Fitting a nanobody to a bacterial transglycosylase SLT domain protein

The site on this bacterial transglycosylase SLT domain-containing protein mixes aromatic and aliphatic side chains with polar and charged ones, across helices and loops. A binder must cover the greasy parts without stranding polar groups that give up their water.

Target: MWPSLKRRTPQKKPTTKLALGNPRQWLKNSARRWSMIALPDCVPEIADYYQVPIEIVAAVRLQESGSRGQLVGRIGPNKNGTYDLGAMQVNTWWLDQETNRNYLQQWGITERELLENECTNFAVGTWILYDNITRYGEWEAALAAYNAGSPNSPAGQQYANEVLATLGDQYQ

Starting nanobody: QVQLQESGGGLVQPGGSLRLSCAASGDKLIRNPVGWYRQSPGKQRELVATIIGGLSLSHVYSVKGRFTISRENAKNAWYLQMNSLKPEDTGVYYCHAFRGLNTDSWGQGTQVTVSS

Predicted complex (target, then binder):
Amino acid sequence: MWPSLKRRTPQKKPTTKLALGNPRQWLKNSARRWSMIALPDCVPEIADYYQVPIEIVAAVRLQESGSRGQLVGRIGPNKNGTYDLGAMQVNTWWLDQETNRNYLQQWGITERELLENECTNFAVGTWILYDNITRYGEWEAALAAYNAGSPNSPAGQQYANEVLATLGDQYQ
Amino acid sequence: QVQLQESGGGLVQPGGSLRLSCAASGDKLIRNPVGWYRQSPGKQRELVATIIGGLSLSHVYSVKGRFTISRENAKNAWYLQMNSLKPEDTGVYYCHAFRGLNTDSWGQGTQVTVSS
């Protein structure tokens, strides 16, 4: 199925034009205190590698952690019997050989590693965001699919709106 | 549509080194997860090393400290540096790339033989 990369006029090289800070420093100054949630040191490099804005990675991390920002473990079961794992809440659908011919364990990524290695967890979560934005062309759709597996679910769309609301209007 | 081709295998003495290369042609795989598998005689194919997230996660498996995976996006290629080779490393080595849901790509394999 094609996701055409629509040529939106995105905000180019966003936030680095703030000139004074890197994404971590921007998060430190947030009124919501997102910068007080520890993002592993590997996350800026992961975000840069995928060309996913780090503020989107951080907003997803916060959305998945709830308002308390606590360590997020193995959460579930969801209605379909799956669980969500670690800081980015990577769904066990990605680990299920019976429902996914290309599952993460085939790449050496296990449930234990997603729970215990934050850098691996962010790398997988950020890769999913990258795959979604490449496929759907718009962050609202990409974030909805991150939550619900497709951009068309009302629950996923609500999730996307909640994430985007924490980022201001530059992504809407 | 992408085709993967391994190179760099061969016969090597115990303690020696080899560098395997995987070249991808066709669609670029710049940000897709990639890796190396091997199949030893009489055994099932097993994961050796992988890259996801742009950082090397080469600690994935059986050859800790001896094998290093790396990637060169400009050439659409990735590599397996194999040091301190042992006879039990003998096998056919395959490169692999994840291309999205329900798709992946495999190379044809390159023989590595570690023997006196």

All structures and binding changes here come from a computer model's assessment of each mutant, not from measurement. Numbering is sequential along each chain, and every mutation is in the binder. The starting design, our first lead, has no reliably predicted binding position, so its contacts are unknown.

1. Problem: T50D puts an acid in place of a small hydroxyl side chain in CDR2. Is there any binding benefit? Solution: None; it is a predicted liability. The mutant also lacks a dependable pose, so no contact explains the drop.

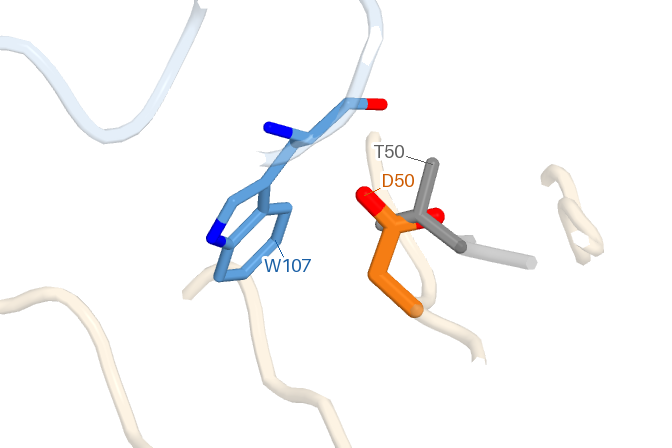
T50D near the target's Trp107, with the old side chain gray, the new one orange and target residues blue. Here and below, any dashes link polar atoms that lie close in one sampled model; the text follows the consensus of the predictions, so the two can differ.

2. Problem: P33G frees the CDR1 backbone, while G53E adds an acid to CDR2. Does affinity improve? Solution: No, predicted affinity drops. Placement stays uncertain, and neither mutation can be blamed separately.

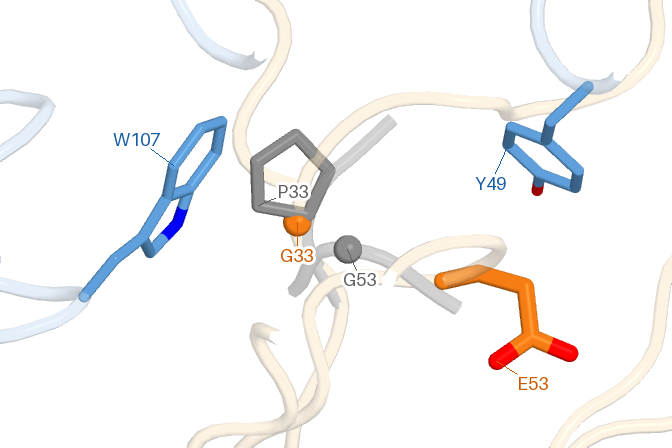
P33G and G53E by the target's Tyr49 and Trp107, with the old binder overlaid on the new pose.

3. Problem: Imagine the current lead with only G53D, a shorter acid at that CDR2 glycine. How does affinity compare? Solution: It is computed to be lower. The loop may need glycine's flexibility, though there are no trustworthy contacts to check.

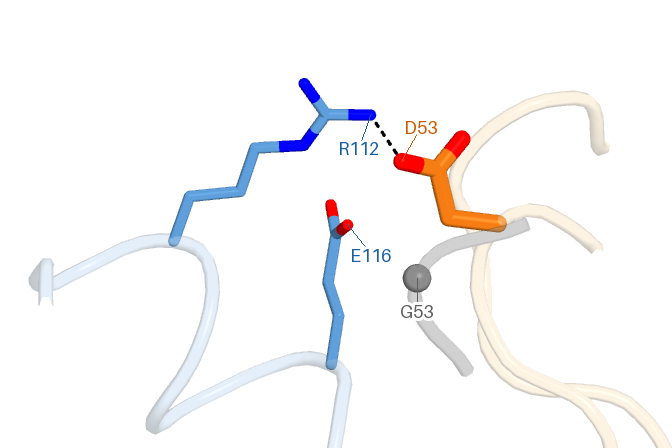
G53D near the target's Arg112 and Glu116, with the old binder overlaid on the new pose.

4. Problem: I52V trims one carbon from a CDR2 side chain. Good idea or bad? Solution: Bad, by prediction. The pose remains unsettled, so lost hydrophobic surface is only a guess at the cause.

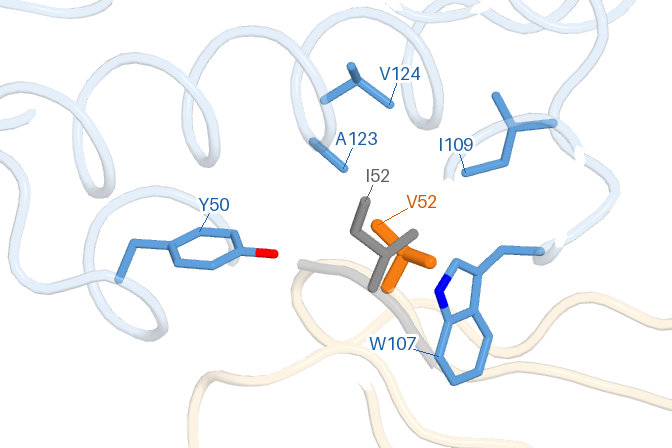
I52V among the target's Tyr50, Trp107, Ile109, Ala123 and Val124.

5. Problem: What is the expected effect of I52T, which makes that position smaller and polar? Solution: It is expected to diminish binding. The pose is again uncertain, but both substitutions hint that isoleucine's bulk matters.

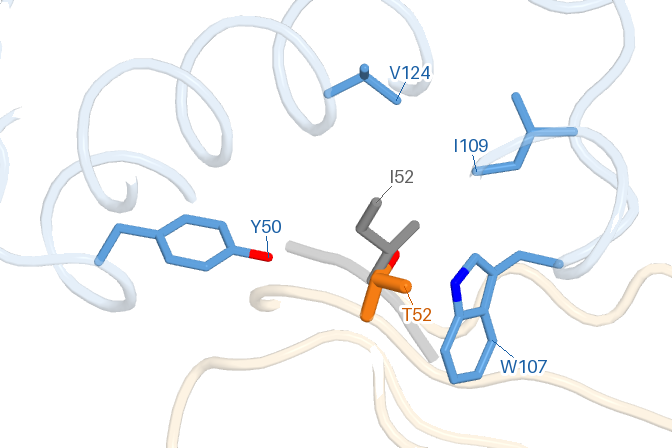
I52T beside the target's Tyr50, Trp107, Ile109 and Val124.

6. Problem: Does binding benefit from L55F, an aromatic ring for a CDR2 leucine? Solution: No, the model counts it a liability, with no reliable interface to show why.

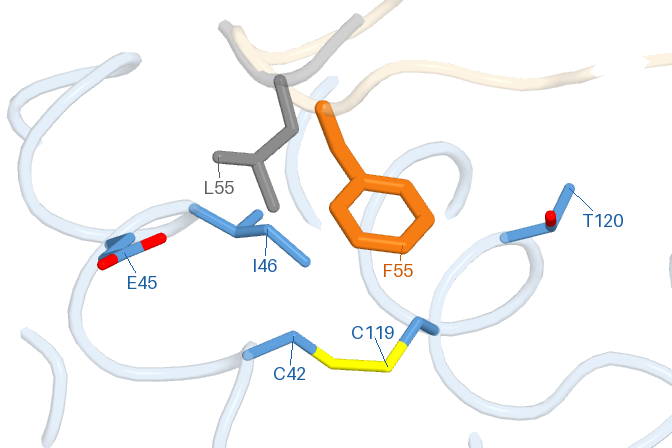
L55F near the target's Cys42, Glu45, Ile46, Cys119 and Thr120.

7. Problem: G54S gives the neighboring CDR2 glycine a small polar side chain. Does this improve affinity? Solution: No, modelled affinity falls. The binder is still poorly located; serine might restrict a turn that glycine allows.

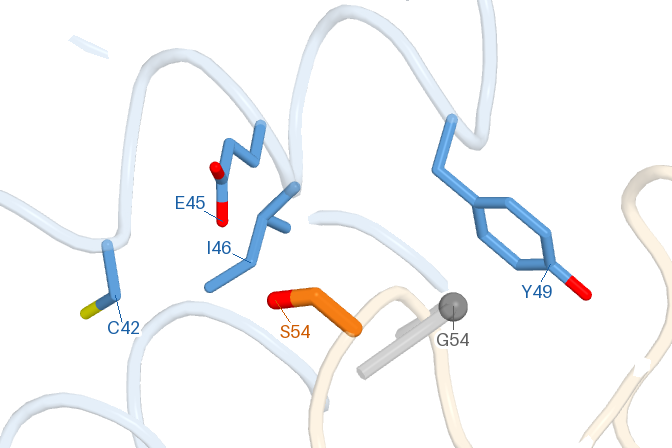
G54S near the target's Cys42, Glu45, Ile46 and Tyr49.

8. Problem: Suppose the only change is P33E, trading CDR1's rigid proline for a flexible acid. How does the mutant compare? Solution: Its predicted affinity is lower. No credible pose emerges, leaving the cause open.

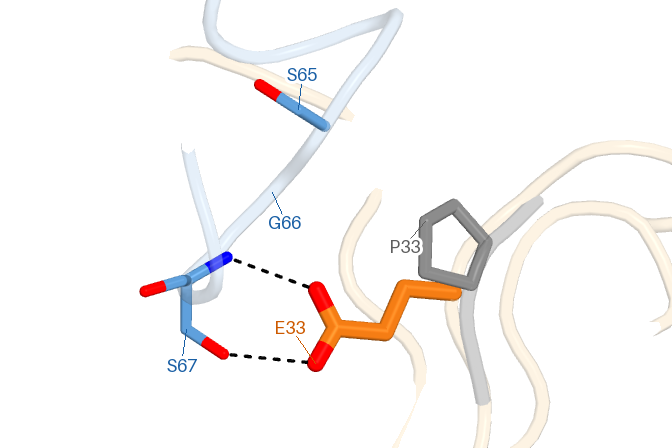
P33E near the target's Ser65, Gly66 and Ser67, with the old binder overlaid on the new pose.

9. Problem: T103R puts a long, positive side chain in CDR3. Is that a good idea? Solution: No, computed binding weakens, and the pose is too uncertain to supply a reason.

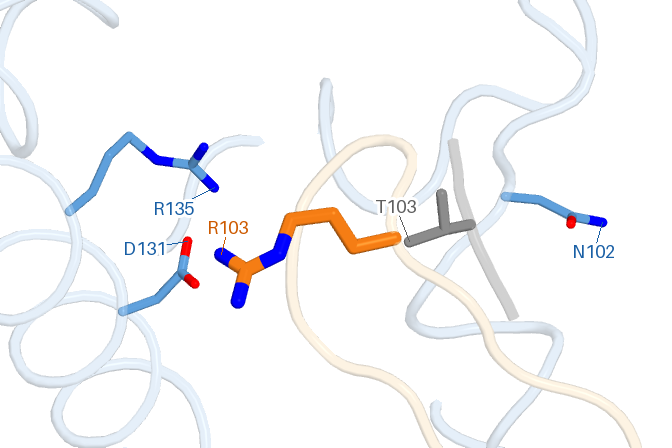
T103R near the target's Asn102, Asp131 and Arg135.

10. Problem: What should we expect from T103R together with R31F, which swaps a CDR1 charge for a ring? Solution: Essentially no effect on predicted binding, so the current lead stays. R31F may offset T103R here, but without a settled pose the evidence is thin.

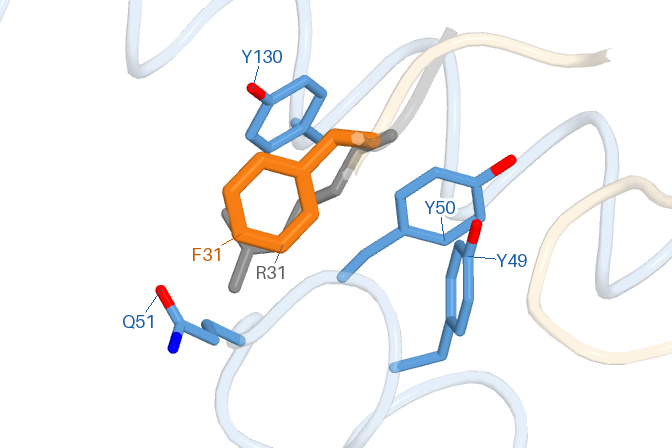
R31F beside the target's Tyr49, Tyr50, Gln51 and Tyr130.

11. Problem: N32Q lengthens a CDR1 amide by one methylene. Is there any benefit? Solution: Yes, a large predicted benefit, and this mutant becomes the current lead. A well-defined pose appears, with Gln32 hydrogen-bonding to the target's Trp127 and Asp131. An amide can both accept from an indole NH and donate to a carboxylate, and the extra length probably brings both within reach.

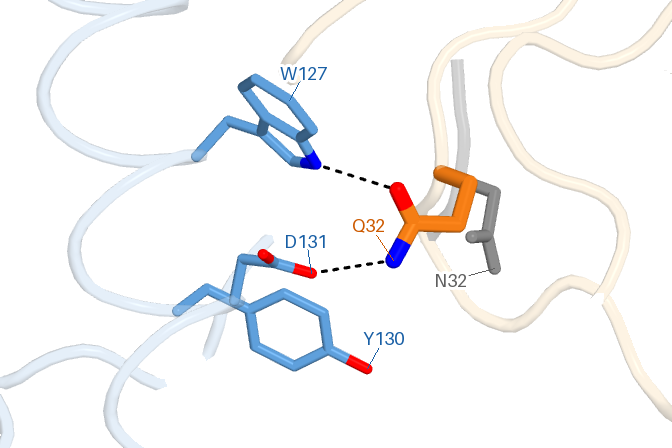
N32Q with the target's Trp127, Tyr130 and Asp131.

12. Problem: In the current lead, CDR2's Ile52 rests against the target's Ile109, Val124 and Trp127. Does I52S improve affinity? Solution: No, predicted affinity drops sharply, and the pose becomes unreliable again. Serine presumably cannot cover this hydrophobic patch, which fits the earlier losses with the smaller valine and threonine.

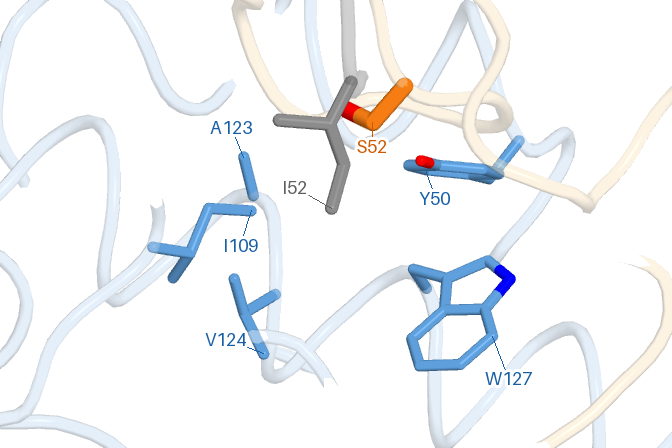
I52S laid onto the earlier design's pose, by the target's Tyr50, Ile109, Ala123, Val124 and Trp127.

13. Problem: CDR1's Arg31 hydrogen-bonds to the backbone of the target's Tyr49 and lies against Tyr49, Tyr50, Gln51 and Tyr130. How would a mutant differing only by R31W compare? Solution: Its modelled affinity is far lower. The binder shifts, and Trp31 meets the target's Cys42, Glu45, Ile46, Tyr49 and Tyr50, hydrogen-bonding to Glu45 and, through its own backbone, to Tyr50. Gln32 loses both hydrogen bonds, and the backbone of binder Ile30 loses one to the target's Tyr130. The bulky ring seems to gain its contacts by dislodging more valuable ones.

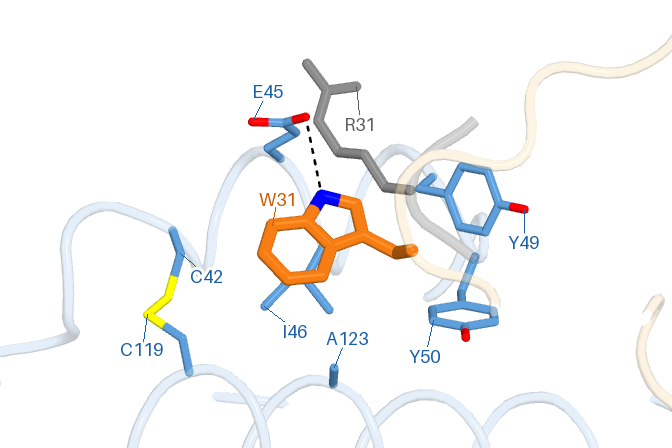
R31W by the target's Cys42, Glu45, Ile46, Tyr49 and Tyr50, with the old binder overlaid on the new pose.

14. Problem: CDR3's Phe98 sits against the target's Trp107 and Trp127. Is F98G, which removes the ring, a good idea or a bad one? Solution: Good: predicted affinity rises, and this becomes the current lead. Gly98 only grazes Trp107, but binder Leu55 now contacts the target's Ile46, and binder His96 hydrogen-bonds to the target's Gln106. Removing the bulk may let the rest of the binder seat more closely.

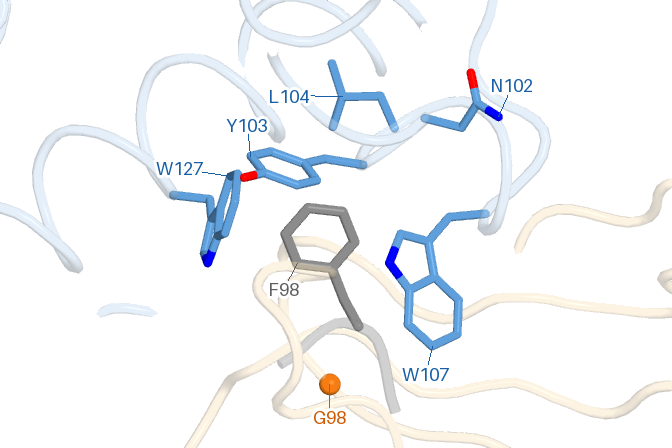
F98G near the target's Asn102, Tyr103, Leu104, Trp107 and Trp127.

15. Problem: In CDR3, Arg99 leans on the target's Trp127 and forms a salt bridge with Asp131, but lies near the like-charged Arg135. Binder Asp104 just brushes the target's Gln106. What is the expected effect of R99D with D104E? Solution: The pair is expected to enhance binding and joins the current lead. Neither new residue keeps a persistent target contact. Relief of repulsion from Arg135 might outweigh the lost salt bridge, but the contacts do not settle this, and neither mutation is tested alone.

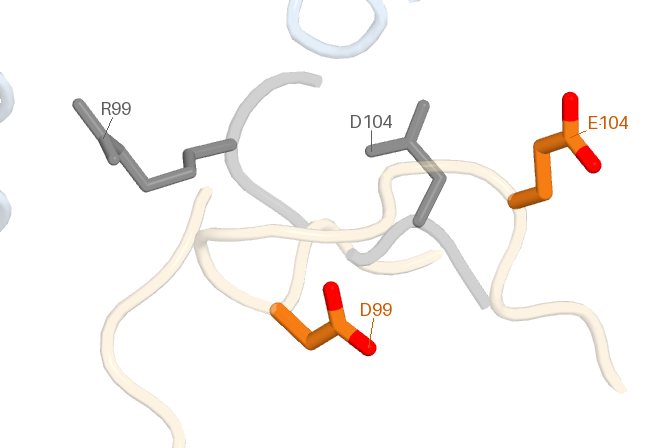
R99D and D104E, with the old binder overlaid on the new pose and no target residue close enough to draw.

16. Problem: Binder Arg31 retains its contacts, and CDR2's Leu55 nestles against the target's Ile46, Cys119 and Ala123. Is there any benefit from R31F with L55V? Solution: None; the pair is a predicted liability. Val55 keeps the same partners. Phe31 touches the target's Tyr49, Tyr50 and Tyr130 but gives up Gln51 and the backbone hydrogen bond. Binder Gln32 and His96 lose their hydrogen bonds too. The resemblance to R31W suggests that a ring at 31 disturbs this pose, although L55V may contribute.

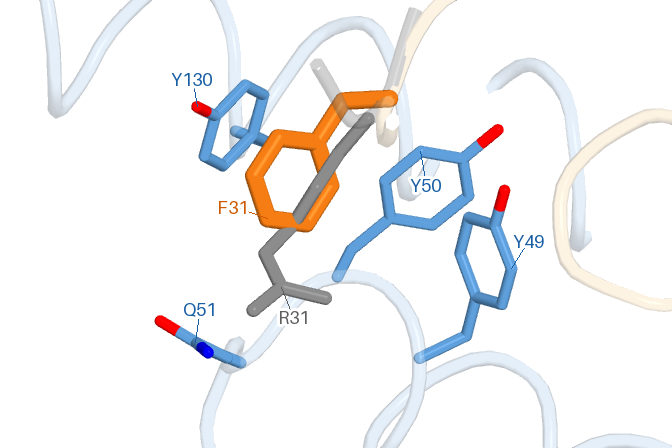
R31F against the target's Tyr49, Tyr50, Gln51 and Tyr130.

17. Problem: In CDR3, Gly98 skims the target's Trp107, and Gly100 lightly touches its Asn102, Asp131 and Arg135. Does G98L with G100S improve affinity? Solution: No, computed affinity falls steeply. Leu98 presses on the target's Gln106 and Trp107, and binder Leu57 gains contact with the target's Ile109, but Ser100 finds no lasting partner. The hydrogen bonds from binder Gln32 and His96 vanish. Bulk at 98 may again hinder seating, though serine could also constrain the loop.

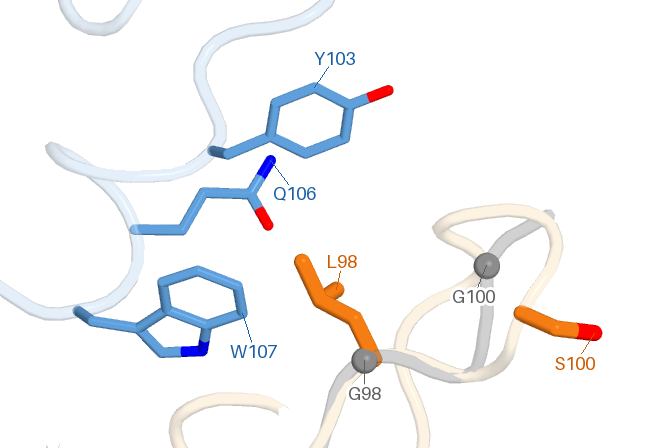
G98L and G100S by the target's Tyr103, Gln106 and Trp107, with the old binder overlaid on the new pose.

The best design carries N32Q, F98G, R99D and D104E. Its modelled interface is confident, and it is predicted to bind far better than the start.

Final nanobody: QVQLQESGGGLVQPGGSLRLSCAASGDKLIRQPVGWYRQSPGKQRELVATIIGGLSLSHVYSVKGRFTISRENAKNAWYLQMNSLKPEDTGVYYCHAGDGLNTESWGQGTQVTVSS

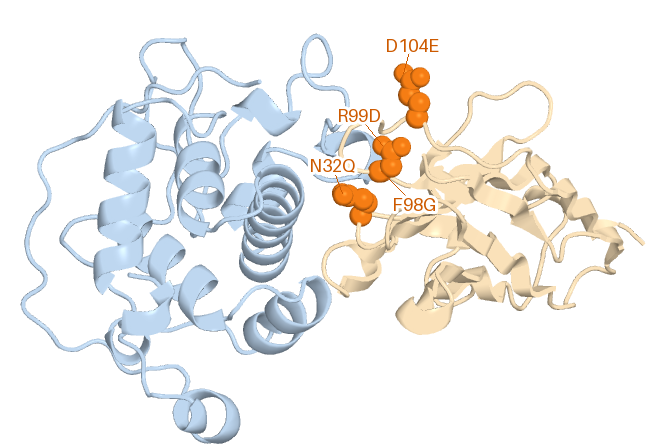
The final complex, with the target pale blue, the binder pale orange and side chains that differ from the start as orange spheres.

For this target, the predictions favor a polar CDR1 anchor: Gln32 bridging the target's Trp127 and Asp131, beside Arg31 reaching the backbone of the target's Tyr49. In CDR2 they favor aliphatic side chains, with Ile52 on the target's Ile109 and Val124, and Leu55 on its Ile46, Cys119 and Ala123. The target's Trp107 is surrounded by binder Pro33, Leu47, Thr50 and His96, and the last also hydrogen-bonds to the target's Gln106. In CDR3, glycine at 98 is preferred, as is the pairing of Asp99 with Glu104.

The predictions argue against shrinking residue 52, putting a ring at 31 in this pose or restoring bulk to CDR3. More tentatively, they discourage replacing the binder's Pro33, Thr50, Gly53 or Gly54. Each mutant that adds packing while losing the Gln32 hydrogen bonds is predicted to bind worse.